# Editing a nanobody against a YCII-related domain-containing protein

The target is a bacterial YCII-related domain-containing protein.

Target sequence: MSQRIAYVYFMDDKPQQIAEQIAAHIDYWKTAELSNYEGGPFSDHSGGLILFDAEDLENAQQIVEQDPFQKYQLLHCHRLKVWLPE

Starting nanobody, numbered sequentially: QVKLEESGGGSVQAGGSLRLSCAASGHIRIAVDWGWFRQVPGKEREGVARIYIFVGGTWYADSVRDRFTISQDNAKNTVYLQMNSLKLEDTAIYYCTLGIVVFGERPTTETVWGQGTQVTVSS

Co-folded model of the target and the binder:
């Protein structure tokens, strides 16, 4: 039974390093081939929202940890939640 | 293809001001930063200013800090360089750049360059 995951992240004040990792970030999520994937930045470019299906929160945590933004410590904060859409 | 067109160059007396503009045309899916570079004939091209689209930070070369201001208008796909308190040494060809993500086998970042606009500062 899969769960709907919401992942919200906000960027740290590291604009050059973030610019260098944008393409790799896109590549990671594109190649992950996740079920029911939707993702993109907020309109003010302060962060983004990524939605996908995963087995459980532990599985989702392992997935988001491999994002270049997490690997290179480019996030100010992030939240990972099981989302119950109505 | 994405193309950049600079405008606003010209001649001005030392102490004067100019505003450069650079407009992007073509299909842009993801832009990551804008930049301005300059080149004096016979010398290497040098970075002048950069604005990052994500998080919005700016960078300036020490030689122009506090005199030049980079800004952007995302609705018009345009970057500006406001140049104040111009000095003789600011005379150069100014180029704008746009970093874009190009989608192919894998996403990569490429830099698009404008053709350049002449700025001449006289005493």
């Amino acid at each position: 039974m899969s769960q709907r995951i919401a992942y919200v992240y906000f960027m740290d004040d590291k604009p050059q390093q973030i610019a260098e990792q944008i393409a790799a970030h896109i590549d990671y999520w594109k190649t992950a081939e996740l079920s029911n994937y939707e993702g993109g930045p907020f309109s003010d470019h302060s962060g983004g929202l990524i939605l996908f299906d995963a087995e459980d929160l532990e599985n989702a945590q392992q997935i988001v940890e491999q994002d270049p933004f997490q690997k290179y410590q480019l996030l100010h904060c992030h939240r990972l939640k099981v989302w119950l859409p109505e | 293809q994405v193309k950049l067109e600079e405008s606003g160059g010209g001649s001005v007396q030392a102490g004067g001001s100019l505003r450069l503009s650079c407009a992007a045309s073509g299909h842009i899916r993801i832009a990551v930063d804008w930049g301005w570079f300059r080149q004096v004939p016979g010398k290497e091209r040098e970075g002048v200013a950069r604005i990052y689209i994500f998080v919005g930070g700016t960078w300036y070369a020490d030689s122009v800090r506090d005199r030049f201001t980079i800004s952007q208008d995302n609705a018009k796909n345009t970057v500006y360089l406001q140049m104040n308190s111009l000095k003789l040494e600011d005379t150069a060809i100014y180029y704008c750049t746009l970093g874009i993500v190009v989608f192919g086998e894998r996403p990569t970042t490429e830099t698009v360059w404008g053709q350049g606009t002449q700025v001449t500062v006289s005493s």

All structures and binding outcomes here are computed from models of the complex, and none is measured.

## 1. Y52V and T108I

The binder with Y52V and T108I is predicted to underperform the starting design. In CDR2, Y52 lies against the target's helical residues P15, Q16 and A19, while T108 in CDR3 only grazes target A23. The variant cannot be placed reliably. Valine may be too short to replace the ring, though either edit could be responsible.

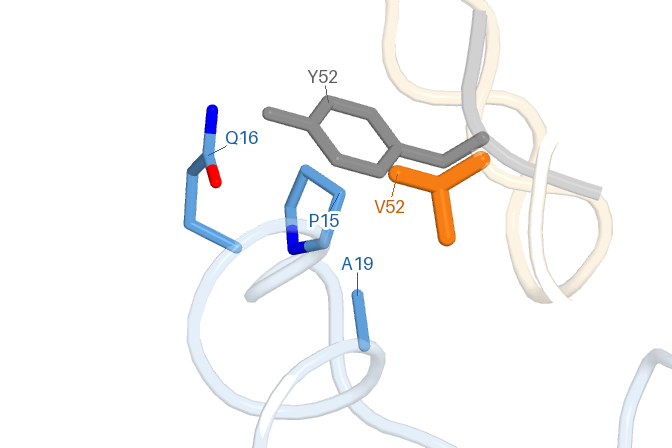
Y52V beside target P15, Q16 and A19, with the old side chain gray, the new one orange and target residues blue. Dashes in these pictures mark polar contacts in a single prediction; only those that persist from model to model count as bonds in the text.

## 2. I53Y and R106Y

For I53Y with R106Y, the predicted effect on binding is unfavorable. I53 in CDR2 rests against the target's loop residue H45, and R106 in CDR3 brushes target D27. No dependable complex emerges. Added bulk at 53 or lost positive charge near the aspartate could explain it.

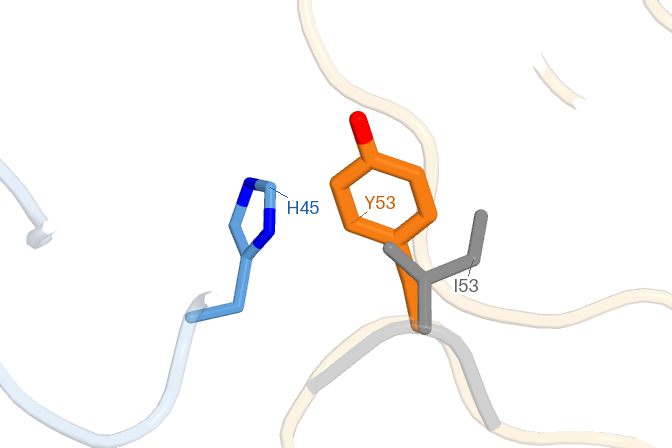
I53Y with target H45.

## 3. G99A and T108V

Changing G99 to alanine and T108 to valine tightens the binder's predicted hold. In CDR3, position 99 makes no lasting target contact either way, and V108 skims target A23 just as threonine does. Binder V32 in CDR1 gains contact with target A19, but the edited residues' own contacts don't explain the gain. This becomes the working design.

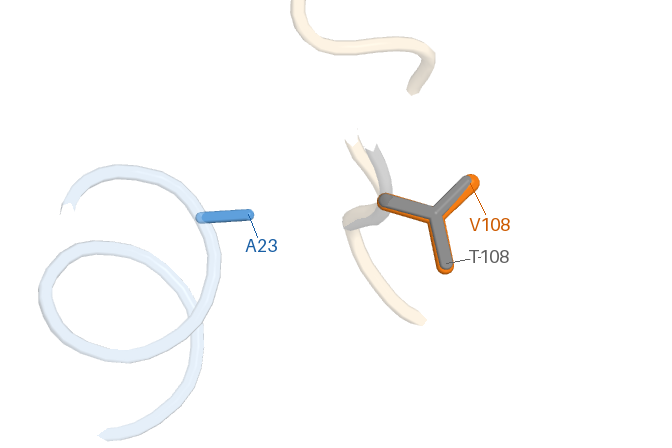
T108V with target A23.

## 4. Y52L and F54L

Together, Y52L and F54L severely compromise predicted affinity. Both remove CDR2 rings: Y52 covers target P15, Q16 and A19, and F54 meets target I22, P41 and H45. The model finds no convincing placement. Leucine is hydrophobic too, so shape and reach probably matter at one or both sites.

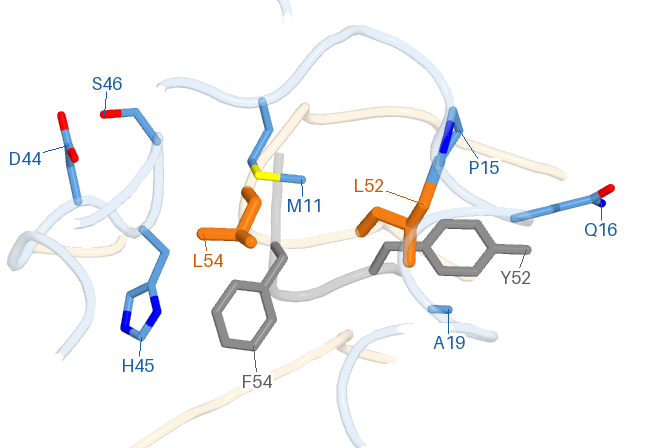
F54L and Y52L among target M11, P15, Q16, A19 and H45.

## 5. F54L and R106I

Predicted binding with F54L and R106I trails the working design by a wide margin. The edits remove the ring beside target I22, P41 and H45 and the charge near target D27, and the docking becomes uncertain. F54L is shared with the previous variant, which makes it a suspect without isolating it.

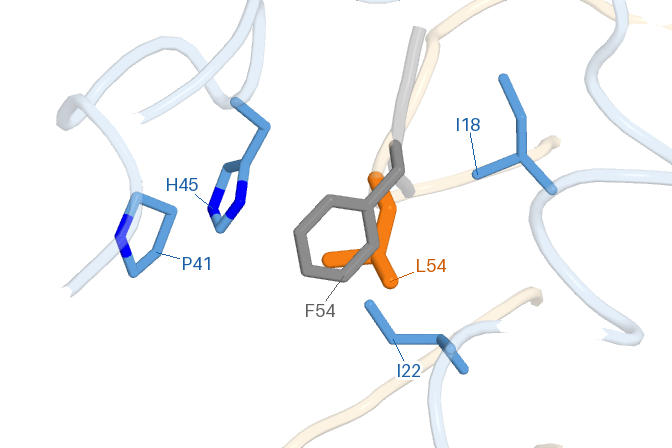
F54L with target I18, I22, P41 and H45.

## 6. P107V

Swapped into the working design, P107V boosts predicted binding. This CDR3 proline touches target I26 and D27. Valine keeps both, adds A23 and forms a backbone hydrogen bond to D27. Unlike proline, it has a backbone NH to donate, which plausibly contributes.

The gain comes despite lost contacts between binder V32, I53 and F54 and target I22, H45 and P41, respectively. P107V is carried forward.

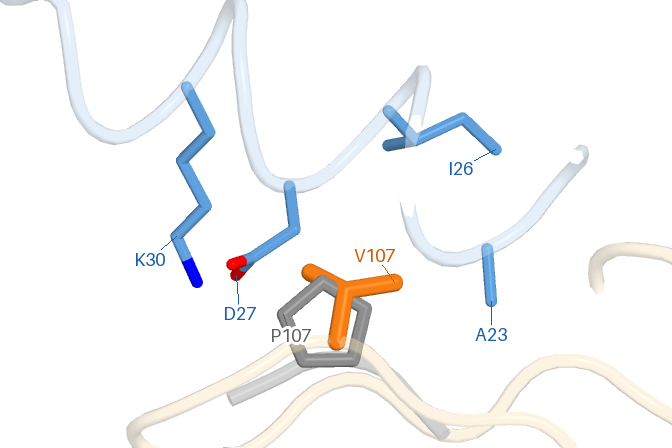
P107V with target A23, I26, D27 and K30.

## 7. I30R and D33E

The binder with I30R and D33E is expected to fall far short of the working design. In CDR1, I30 lightly touches target I26, and D33 lightly touches target A19. The variant has no trustworthy bound arrangement. Long, charged side chains may sit poorly beside these nonpolar residues.

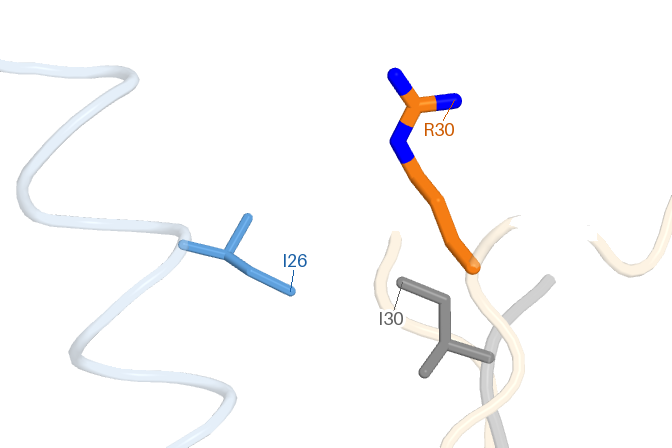
I30R with target I26.

## 8. F103Y and V107R

For F103Y with V107R, the computed verdict is strongly unfavorable. In CDR3, F103 sits firmly against target I26, whereas Y103 hardly reaches it. R107 keeps contact with target A23, I26 and D27 and forms a salt bridge to D27, but it loses the backbone hydrogen bond and brings positive charge close to target K30. Those costs may outweigh the new ion pair.

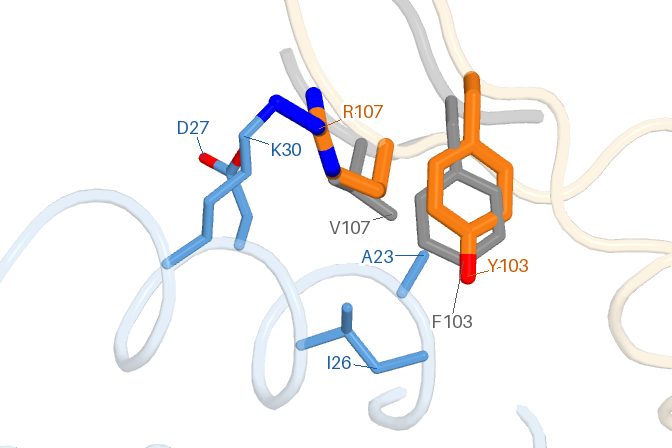
V107R and F103Y with target A23, I26, D27 and K30.

## 9. I30M and F103Y

With I30M and F103Y, the predicted hold is neither tighter nor looser. M30 makes fuller contact with target I26 than isoleucine does, and this time Y103 stays against I26 too. Tyrosine therefore seems tolerable here, pointing toward V107R as the previous variant's problem, although M30 could be masking a cost. Neither edit is kept.

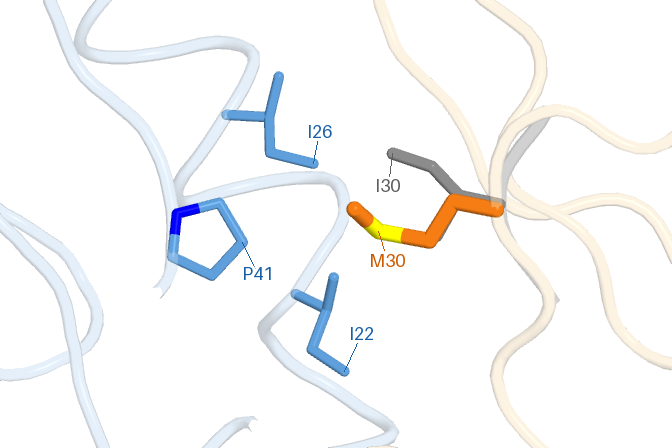
I30M with target I22, I26 and P41.

## 10. F54L and V101F

The F54L and V101F edits sharply reduce predicted affinity. In the working design, F54 contacts target I22 and H45, and V101 in CDR3 contacts target A23. The variant does not settle into a credible complex. Leucine again looks doubtful at 54, but a ring at 101 might also crowd the helix.

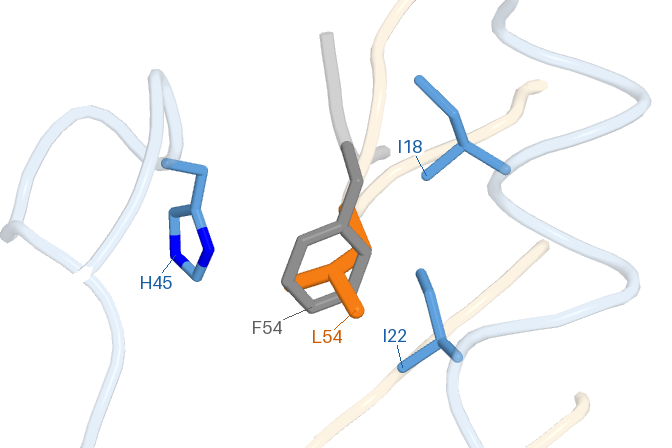
F54L with target I18, I22 and H45.

## 11. F103R

Modelled binding by the F103R variant trails that of the working design. Arginine keeps only a glancing contact with target I26, where phenylalanine lies snugly. This single edit suggests that I26 is better covered by an aromatic ring than by a flexible, charged chain.

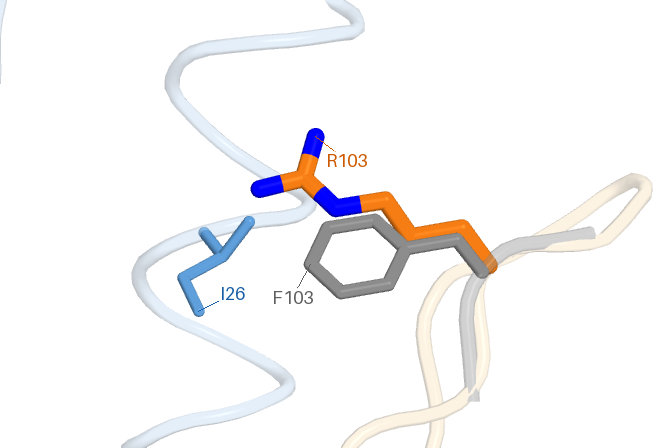
F103R with target I26.

## 12. E105I, V107Q and T109S

Introduced together, E105I, V107Q and T109S greatly impair predicted binding. Among these CDR3 residues, E105 has no persistent target contact and T109 just brushes target A23. V107 meets target A23, I26 and D27 and supplies the backbone hydrogen bond. No reliable placement results. Making 107 polar is a plausible cause, though the other edits could reshape the loop.

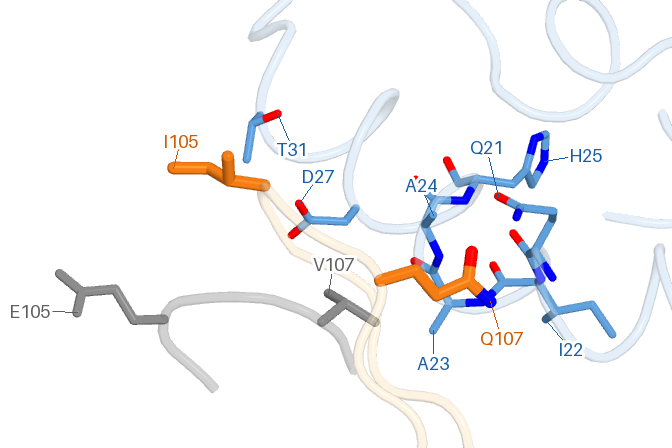
V107Q and E105I, laid onto the earlier design's pose, near target I22, A23, D27 and T31.

## 13. D33L, Y52Q and F54P

The binder with D33L, Y52Q and F54P is predicted to bind far less well than the working design. D33 sits at the edge of target A19, Y52 covers target P15, Q16 and A19, and F54 meets target I22 and H45. The model cannot say how this variant docks. Replacing both rings with a polar amide and a short proline probably strips away much of CDR2's fit.

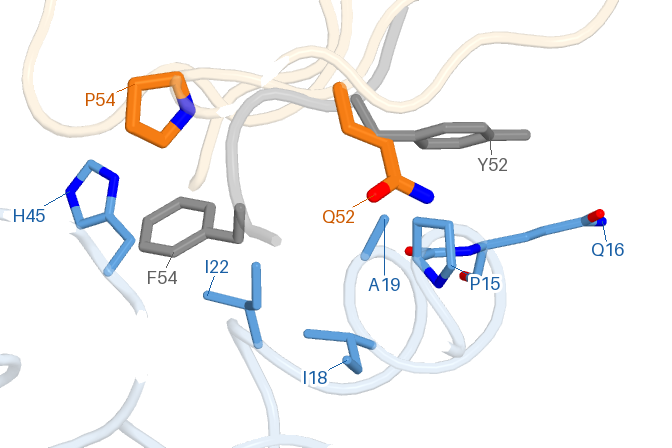
F54P and Y52Q, laid onto the earlier design's pose, near target P15, Q16, A19, I22 and H45.

## 14. F54M and V55P

For F54M with V55P, the predicted call is favorable. M54 gives up target I22, keeps H45, and reaches M11, I18, G47 and F69. P55 retains valine's contacts with target M11 and I18 and adds P15. Binder V32 and I53 also regain target I22 and H45, respectively.

So 54 need not be aromatic. Flexible, unbranched methionine may fit where leucine cannot, while proline may steady the loop. The credit belongs to the pair, and both are carried forward.

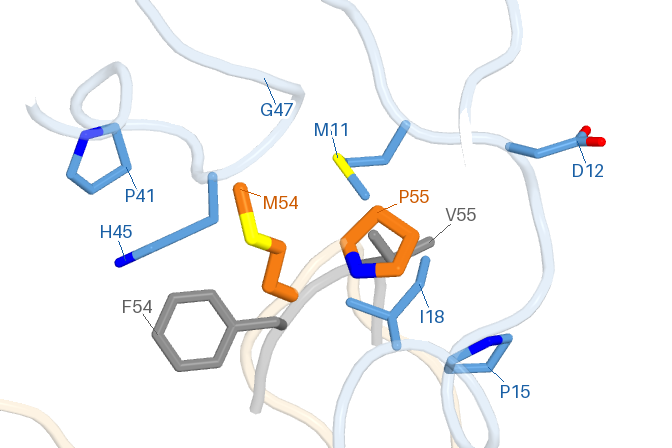
F54M and V55P with target M11, P15, I18, H45 and G47.

## 15. A31K, V32I and V108T

The changes A31K, V32I and V108T give a tighter predicted hold. Position 31 in CDR1 stays without a stable target contact, I32 meets target A19 and I22 as valine does, and the restored T108 still only grazes target A23. The larger isoleucine may fill its space better, but the contacts don't reveal which edit helps. All three enter the working design.

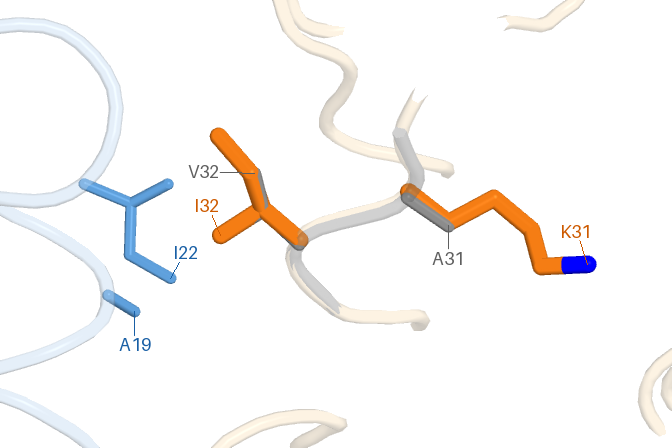
V32I and A31K with target A19 and I22.

## 16. Y52M, R106H and V107R

Combined, Y52M, R106H and V107R heavily compromise predicted affinity. They replace the ring over target P15, Q16 and A19, the arginine that now forms a salt bridge with target D27, and the valine against target A23, I26 and D27. No well-defined complex remains, and any of the three could be the cause.

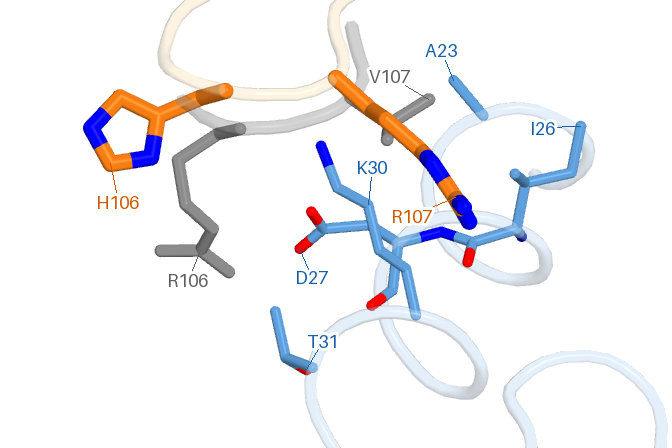
V107R and R106H, laid onto the earlier design's pose, near target A23, I26, D27 and K30.

## 17. P55G

Predicted binding by the P55G variant falls behind that of the working design. Glycine gains a backbone-to-backbone hydrogen bond with target H45 but loses proline's contacts with M11, P15 and I18. The bond apparently cannot repay the lost nonpolar contact, and extra loop flexibility may add to the cost.

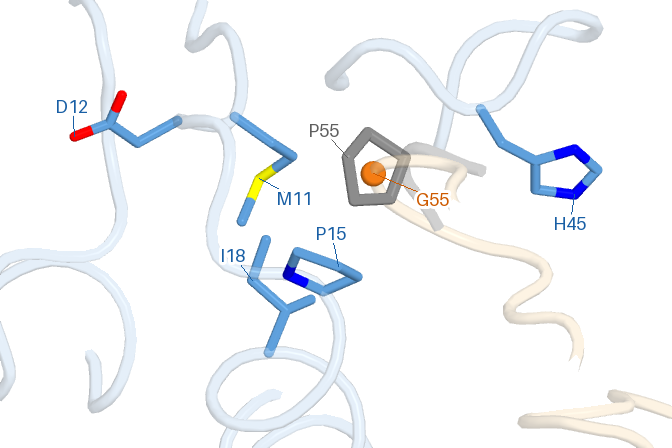
P55G with target M11, P15, I18 and H45.

## 18. I32T and D33T

Placed in the working design, I32T and D33T badly impair predicted binding. T32 keeps target I22 but loses A19, while T33 touches A19 as faintly as aspartate does. A smaller, more polar residue at 32 probably suits this hydrophobic patch poorly, though D33T may contribute.

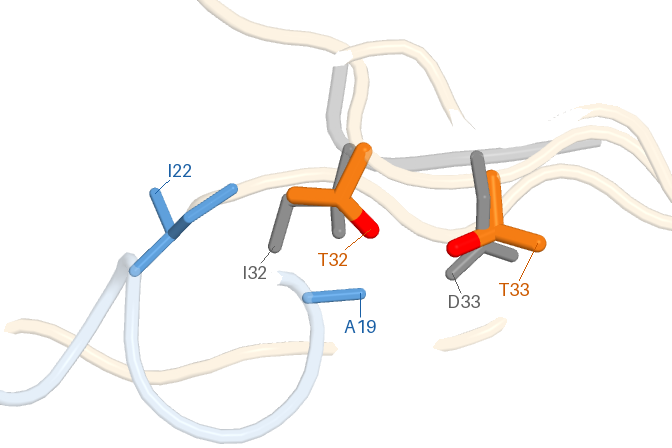
I32T and D33T with target A19 and I22.

## What this target wants from a binder

The best design is variant 15, which carries A31K, V32I, F54M, V55P, G99A and P107V. It has a confidently modelled interface and is predicted to bind far better than the start.

Final sequence: QVKLEESGGGSVQAGGSLRLSCAASGHIRIKIDWGWFRQVPGKEREGVARIYIMPGGTWYADSVRDRFTISQDNAKNTVYLQMNSLKLEDTAIYYCTLAIVVFGERVTTETVWGQGTQVTVSS

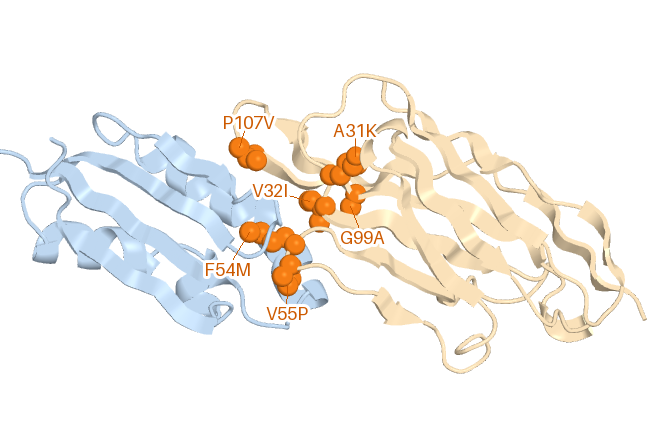
The final complex, with the target pale blue, the binder pale orange and side chains that differ from the start as orange spheres.

The predictions favor hydrophobic coverage of the target's helical surface from P15 to I26. Binder Y52 covers P15, Q16 and A19, I32 meets A19 and I22, and V101, F103 and V107 gather around I26. Position 103 appears to prefer an aromatic ring, and 107 a compact nonpolar residue with a free backbone NH. Next to the helix, the favored pairing is flexible M54 with rigid P55 around target M11 and I18, with binder I53 against target H45.

Polar contacts cluster at one end: binder R106 forms a salt bridge with target D27, while the backbones of V107 and G104 hydrogen-bond to target D27 and K30, respectively.

The clearest things to avoid are arginine at 103 and glycine at 55, each tested alone. Combined edits also argue against replacing Y52 or R106, against leucine at 54, and against polar side chains at 32 or 107, including an arginine at 107 that would approach target K30.